The target is the plasmid maintenance system killer protein, toxin HigB-1, from Neisseria zoodegmatis.

Target sequence: MIKSFKHKGLAIFFETGNKAGIQANHAEKLKLQLSALNRATSPRDVNAPGWQLHQLSGNLKDHWSIKVNGNWRITFRFNGNDVEVVDYQDYH

Starting nanobody, numbered sequentially along the chain: QVQLQESGGGLVQAGGSLRLSCAASGRTSSIKAMGWFRQAPGKEREFVATILLSGGLTYYTDSVKGRFTISRDNAKNTVYLQMNSLKPDDTAVYYCAALTYAYDGPLEEDDAAYWGQGTQVTVSS

This is the structural model for those sequences.
Amino acid sequence: MIKSFKHKGLAIFFETGNKAGIQANHAEKLKLQLSALNRATSPRDVNAPGWQLHQLSGNLKDHWSIKVNGNWRITFRFNGNDVEVVDYQDYH
Amino acid sequence: QVQLQESGGGLVQAGGSLRLSCAASGRTSSIKAMGWFRQAPGKEREFVATILLSGGLTYYTDSVKGRFTISRDNAKNTVYLQMNSLKPDDTAVYYCAALTYAYDGPLEEDDAAYWGQGTQVTVSS
């Protein structure tokens, strides 16, 4: 399950569907990806075609990334079966 | 429909300690985080501390780090603010706040869905 966010607008979107804090044209894909993260127990559970799952390096080596659209990605880490510190950023 | 009730405010000398409580009632299953703000006379309400109700992650404003500790008792739907090494600058009305999303970071007034009525903390020299 998702336990925490580092992105305020994404947290609000996840809980309420309010799009004001996200890119509005990402809403359908973010809904699918957040739903998958909330059910996920390991990184493999979010390795869908086109999502380009990969592990980050450096300071974020225990974090993972999936692609939203364009240069935008969701990043997160696992703590046991839970997903934490979910962030949403433009990686241009 | 969530009600927040603060308690534990009062008058204390500088260097002293005080413990605030905030009990949540009503439809509390929607609450994902709780925290504290404060408002000194003539100033805007400012963020103090937050705690996520799942996982227990905490975040503090810089001026209270090491002196204040936020904690929770989920069975009682209550959060606490232990305030140690109090300074005159900590004098304010302290407000409990509740959020419907789990954000790990500093809060703004607009982030809270529910507010308590406030409890006065006065720190004398």

All structures and changes in binding here are computed, not measured.

## Trial 1: Positions 100, 101 and 102

How is binding affected by Thr100→Glu, Tyr101→Leu and Ala102→Ile together in the nanobody's CDR3?

Result: Negatively. Predicted binding is weaker than for the parent sequence, the best design so far.

Tyr101 lies against the target's helical residues Lys8, Ala11 and Ile12, and the smaller leucine loses Lys8. Glu100 grazes the target's Glu15, as threonine did, but brings a like charge. Ile102 keeps alanine's backbone hydrogen bond with the target's Phe5 and adds packing on Ile2 and Phe5, while the binder's Asp104 stops packing on Lys6. The blame can't be assigned to any one substitution.

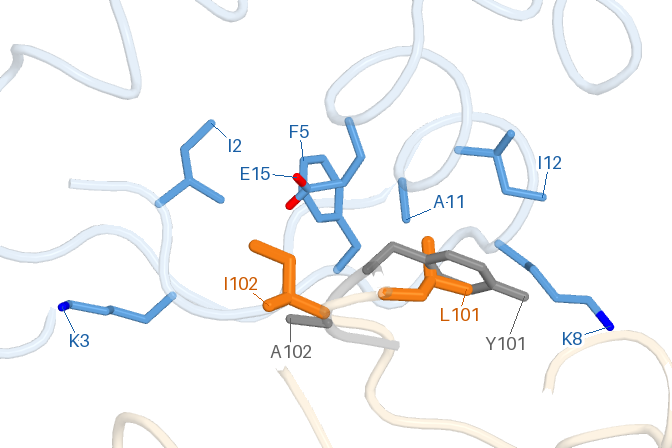
Ala102→Ile and Tyr101→Leu near the target's Phe5, Lys8, Ala11 and Ile12, with old side chains in gray, new ones in orange and target residues in blue. Throughout, dashed lines are the polar contacts of just the one model drawn; the discussion ignores those that don't recur across predictions.

## Trial 2: Position 102

What's the call on Ala102→Tyr alone: keep, cut or indifferent?

Result: Cut; predicted binding worsens.

Tyrosine packs against the target's Lys3, but the backbone hydrogen bond to Phe5 disappears. In CDR2, the binder's Ser54 also shifts its hydrogen bond to the backbone of Lys3. Main chains pair only at close range, so a bulky ring may hold them too far apart.

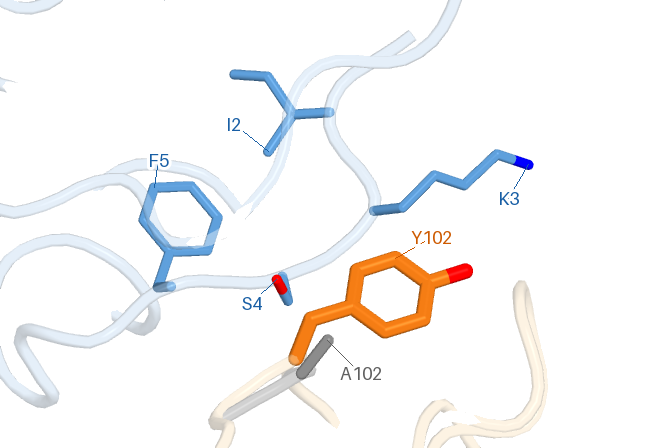
Ala102→Tyr with the target's Ile2, Lys3, Ser4 and Phe5.

## Trial 3: Position 103

How does the Tyr103→Trp variant bind compared with the parent sequence?

Result: It is predicted to bind much more weakly.

In the parent, this CDR3 tyrosine rests against the target's Lys6, His7 and Lys8. With tryptophan, no reliable binding arrangement emerges, so there are no new contacts to read. The site may be too tight for a double ring, or it may favor tyrosine's particular shape and hydroxyl.

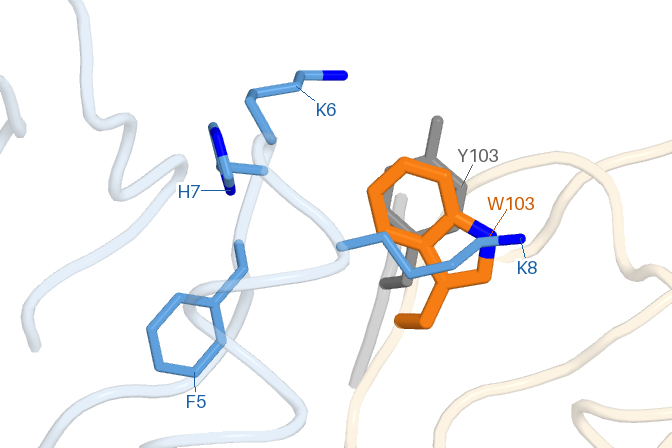
Tyr103→Trp beside the target's Phe5, Lys6, His7 and Lys8.

## Trial 4: Positions 101, 104 and 111

Do Tyr101→Phe, Asp104→Gln and Asp111→Gly, all in CDR3, make the binder less effective?

Result: Yes, far less effective, according to the prediction.

The parent's Asp104 forms a salt bridge with the target's Lys6 and hydrogen bonds involving the backbone at Phe5 and Lys6. Asp111 forms a salt bridge with Lys8. This variant removes both charges along with the hydroxyl of Tyr101, and it can't be placed on the target with confidence. Losing the partners of both lysines is a plausible cause, though nothing here isolates it.

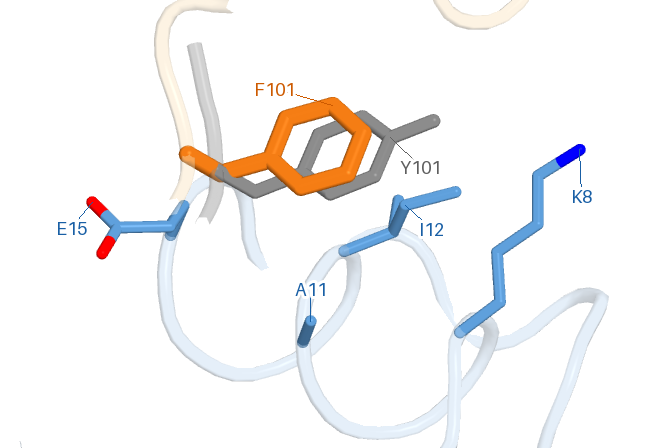
Tyr101→Phe with the target's Lys8, Ala11, Ile12 and Glu15.

## Trial 5: Position 102

Ala102→Ile on its own: keep or toss?

Result: Toss; computed binding worsens.

Isoleucine packs on the target's Ser4 and gives up the backbone hydrogen bond with Phe5. That bond survived alongside the other substitutions in trial 1, so isoleucine doesn't strictly forbid it. Still, both larger residues tested alone here lose it, which suggests that alanine's small size helps the main chains meet.

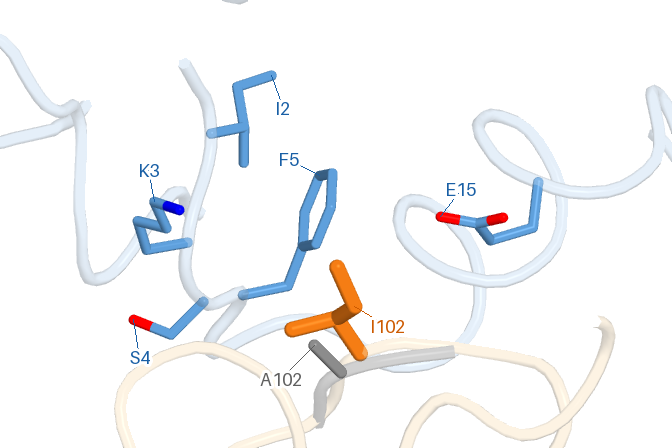
Ala102→Ile among the target's Ile2, Lys3, Ser4, Phe5 and Glu15.

## Trial 6: Position 52

What does Leu52→Ile, in CDR2, do to binding?

Result: It improves predicted binding, and the variant becomes the parent sequence.

Both residues pack against the target's Ser4, so the contacts don't explain the gain. Isoleucine is the same size as leucine but branches closer to the backbone, which may give a snugger fit or a steadier loop.

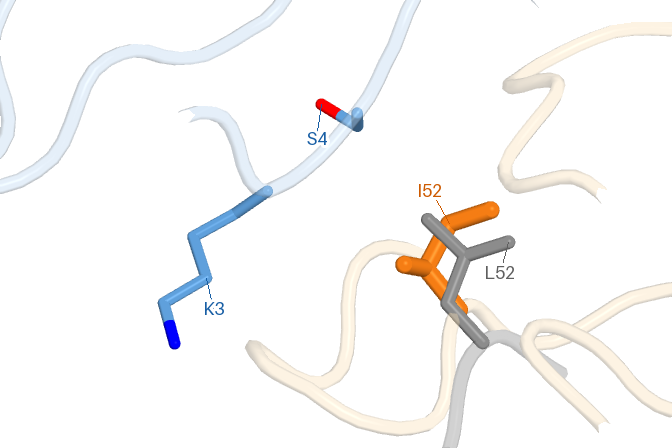
Leu52→Ile next to the target's Lys3 and Ser4.

## Trial 7: Positions 52, 101 and 104

Keep, cut or indifferent on the combination of Ile52→Tyr, Tyr101→Phe and Asp104→Leu?

Result: Cut; predicted binding worsens sharply.

In the parent, Ile52 sits against the target's Ser4, Tyr101 now lies along Ala11, Ile12 and Glu15, and Asp104 pairs with Lys6. The variant has no dependable modelled position. A ring at 52 could crowd Ser4, and leucine at 104 can't form a salt bridge, but these effects can't be separated.

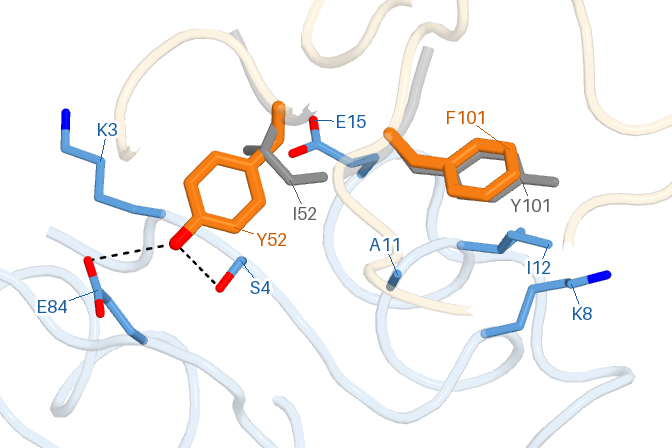
Tyr101→Phe and Ile52→Tyr, with target residues including Ser4, Lys8, Ala11 and Ile12.

## Trial 8: Position 52

How does the Ile52→Ser variant compare with the parent sequence?

Result: It is expected to bind far more weakly.

Serine loses the packing on the target's Ser4 and only brushes Lys3. The binder's Leu57 gains a contact with the target's Glu84, which evidently doesn't compensate. Taken with the results for leucine and isoleucine, this suggests that position 52 needs enough nonpolar bulk to reach Ser4.

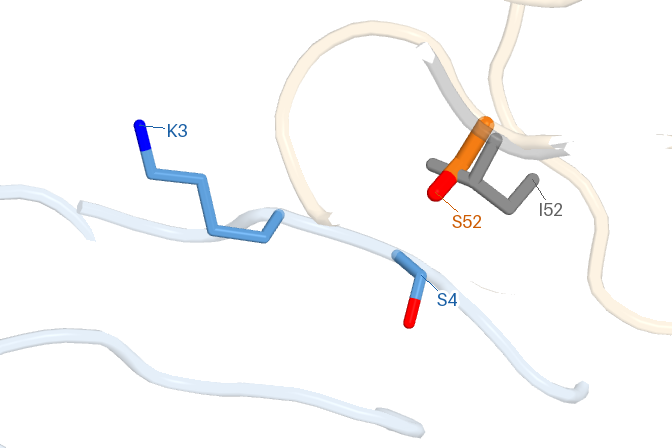
Ile52→Ser beside the target's Lys3 and Ser4.

## Trial 9: Position 108

Does Glu108→Gly, in CDR3, make the binder less effective?

Result: No; it is predicted to be about equally effective, and the parent sequence stays.

Glu108 only skims the target's Lys8, and glycine makes no consistent contact. An acid near a lysine can look important, but this one forms no salt bridge in the parent and appears to contribute little.

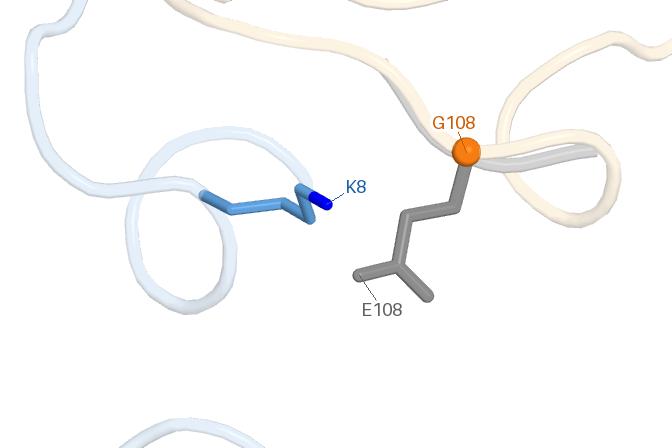
Glu108→Gly with the target's Lys8.

## Trial 10: Positions 57, 102 and 104

Leu57→Trp, Ala102→Asp and Asp104→Met together: keep or toss?

Result: Toss; modelled binding is much worse.

Leu57, in CDR2, lightly touches the target's Ser4, Arg77, Glu84 and Val85 in the parent, while Ala102 and Asp104 both pair with the backbone of Phe5. The variant yields no trustworthy complex. It adds bulk at 57, puts a charge where the main chains meet and removes the salt bridge to Lys6, any of which could contribute.

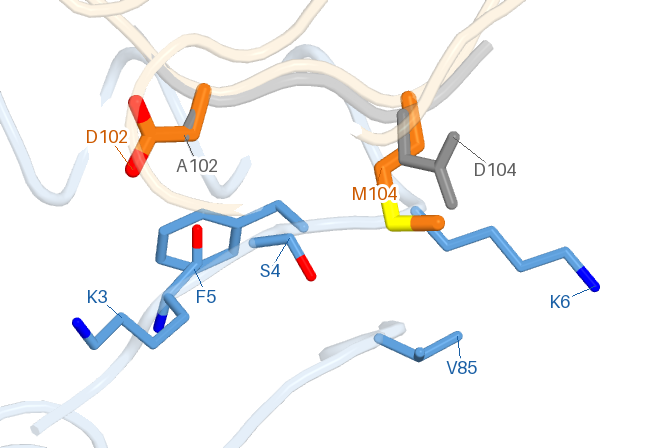
Asp104→Met and Ala102→Asp near the target's Lys3, Ser4, Phe5, Lys6 and Val85.

## Trial 11: Positions 32, 103 and 104

How is binding affected by Lys32→Asn, Tyr103→Glu and Asp104→Trp?

Result: Very negatively, in the prediction.

The parent's Lys32, in CDR1, makes only glancing contact with the target's Glu15, whereas Tyr103 and Asp104 hold the stretch from Phe5 to Lys8. Glutamate might seem a good match for the lysines there, but it lacks the ring's broad packing surface. With no convincing structure for the variant, that loss can't be disentangled from the bulky tryptophan or the change at 32.

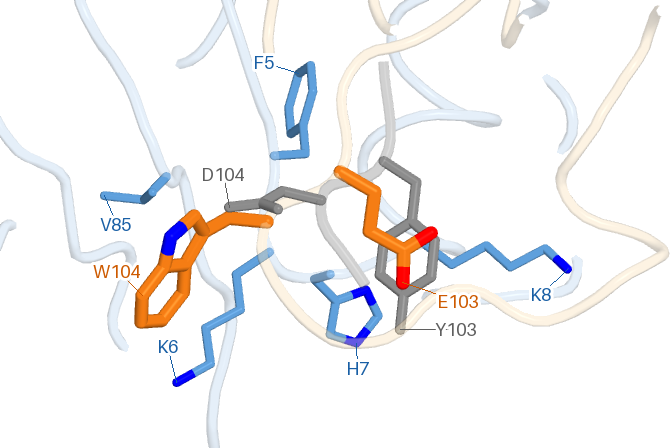
Asp104→Trp and Tyr103→Glu with the target's Phe5, Lys6, His7, Lys8 and Val85.

## Trial 12: Positions 99, 101 and 104

What's the call on Leu99→Gln, Tyr101→Phe and Asp104→Glu in CDR3: keep, cut or indifferent?

Result: Cut; predicted binding drops steeply.

Neither residue at 99 steadily touches the target, and Phe101 packs on the target's Lys8, Ala11 and Ile12. Glu104 retains the charge and the backbone bond with Phe5, but leaves Lys6 to pack on Ser4 and Phe5 and hydrogen-bond to Ser4. Elsewhere, the binder's Ile52 loses its packing on Ser4, while Glu108 gains a salt bridge to Lys8 and Ser54 a bond to the Lys3 backbone. The longer acid may disturb the fit around Ser4, though it isn't tested alone here.

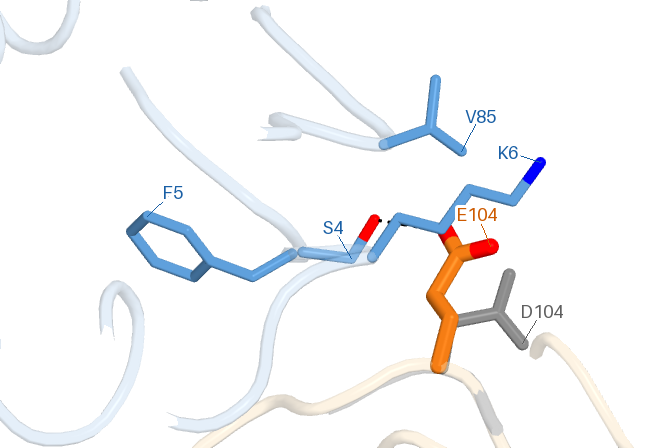
Asp104→Glu beside the target's Ser4, Phe5, Lys6 and Val85.

## Trial 13: Positions 100, 101 and 104

How does a variant with Thr100→Asn, Tyr101→Phe and Asp104→Thr bind compared with the parent sequence?

Result: It is predicted to bind more tightly, and all three substitutions carry forward.

Phe101 covers the target's Lys8 as well as Ala11, Ile12 and Glu15, and Asn100 lightly touches Thr16 in addition to Glu15. Thr104 gives up the contacts with Lys6, salt bridge included, but keeps the main-chain pairing with Phe5 and makes a further hydrogen bond to that backbone. The Lys6 salt bridge is therefore dispensable in this setting. No single substitution can take the credit, and Phe101 has also appeared in several much poorer variants.

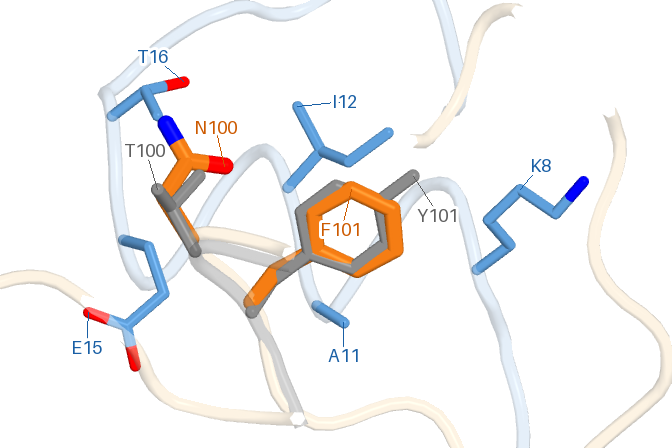
Tyr101→Phe and Thr100→Asn along the target's Lys8, Ala11, Ile12, Glu15 and Thr16.

## Trial 14: Position 111

Does Asp111→Thr make the binder less effective?

Result: Yes, much less effective by the computed estimate.

Asp111 packs against the target's Lys8 and forms a salt bridge with it, while neutral threonine hardly reaches it. The binder's Lys32 also loses the packing on Glu15 that it has in the current parent. Because this is a single substitution, it is good evidence that the charge pair with Lys8 matters.

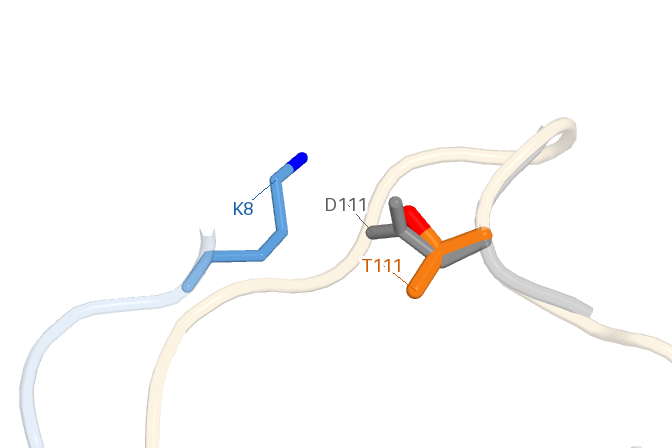
Asp111→Thr with the target's Lys8.

## Trial 15: Position 104

Thr104→Ile: keep or toss?

Result: Keep; predicted binding improves, making this the new parent sequence.

Isoleucine drops threonine's extra hydrogen bond to the target's Phe5 and retains the backbone-to-backbone one. No new contact accounts for the gain. Both residues branch at the beta carbon, which favors an extended backbone suited to such pairing, and the more hydrophobic isoleucine may be easier to shield from water.

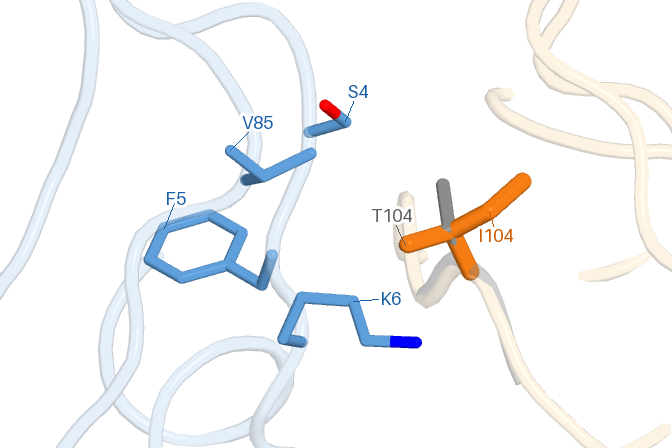
Thr104→Ile near the target's Ser4, Phe5, Lys6 and Val85.

## Trial 16: Position 104

What does Ile104→Glu do to binding?

Result: It weakens predicted binding greatly, so Ile104 stays.

Glutamate keeps the backbone bond with the target's Phe5 and adds packing on Lys6, but forms no salt bridge. The contacts alone don't explain the drop. A flexible, charged side chain may pay for leaving water without finding a partner, and it lacks the beta branch.

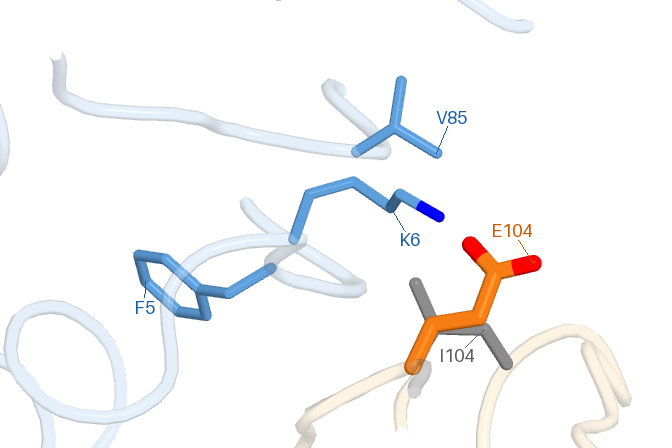
Ile104→Glu with the target's Phe5, Lys6 and Val85.

## The best design and what the target wants

The best design comes from trial 15 and carries Leu52→Ile, Thr100→Asn, Tyr101→Phe and Asp104→Ile. It has a confidently modelled interface and is predicted to bind far better than the starting nanobody.

Final sequence: QVQLQESGGGLVQAGGSLRLSCAASGRTSSIKAMGWFRQAPGKEREFVATIILSGGLTYYTDSVKGRFTISRDNAKNTVYLQMNSLKPDDTAVYYCAALNFAYIGPLEEDDAAYWGQGTQVTVSS

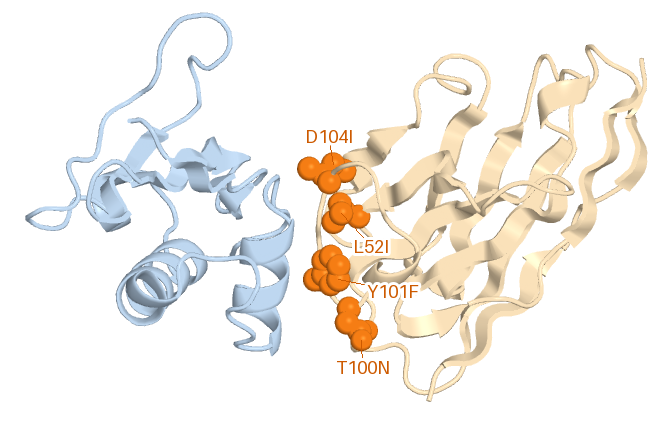
The final complex, with the target in pale blue, the binder in pale orange and side chains that differ from the start as orange spheres.

The predictions favor a CDR3 that pairs its backbone with the target's Phe5, using a small alanine at 102 and a beta-branched residue at 104, preferably isoleucine. They favor aromatic packing between these anchors and the helix, with Tyr103 on the target's Lys6, His7 and Lys8, and Phe101 on Lys8, Ala11, Ile12 and Glu15. The key charge is Asp111, paired with Lys8, whereas Glu108 and the salt bridge to Lys6 appear expendable.

Outside CDR3, the favored design sets a nonpolar Ile52 against the target's Ser4, with Ser54 hydrogen-bonded to Lys3 and Lys32 resting on Glu15.

The predictions argue against enlarging 102, putting tryptophan at 103 or glutamate at 104, shrinking 52 to serine, and removing the acid at 111.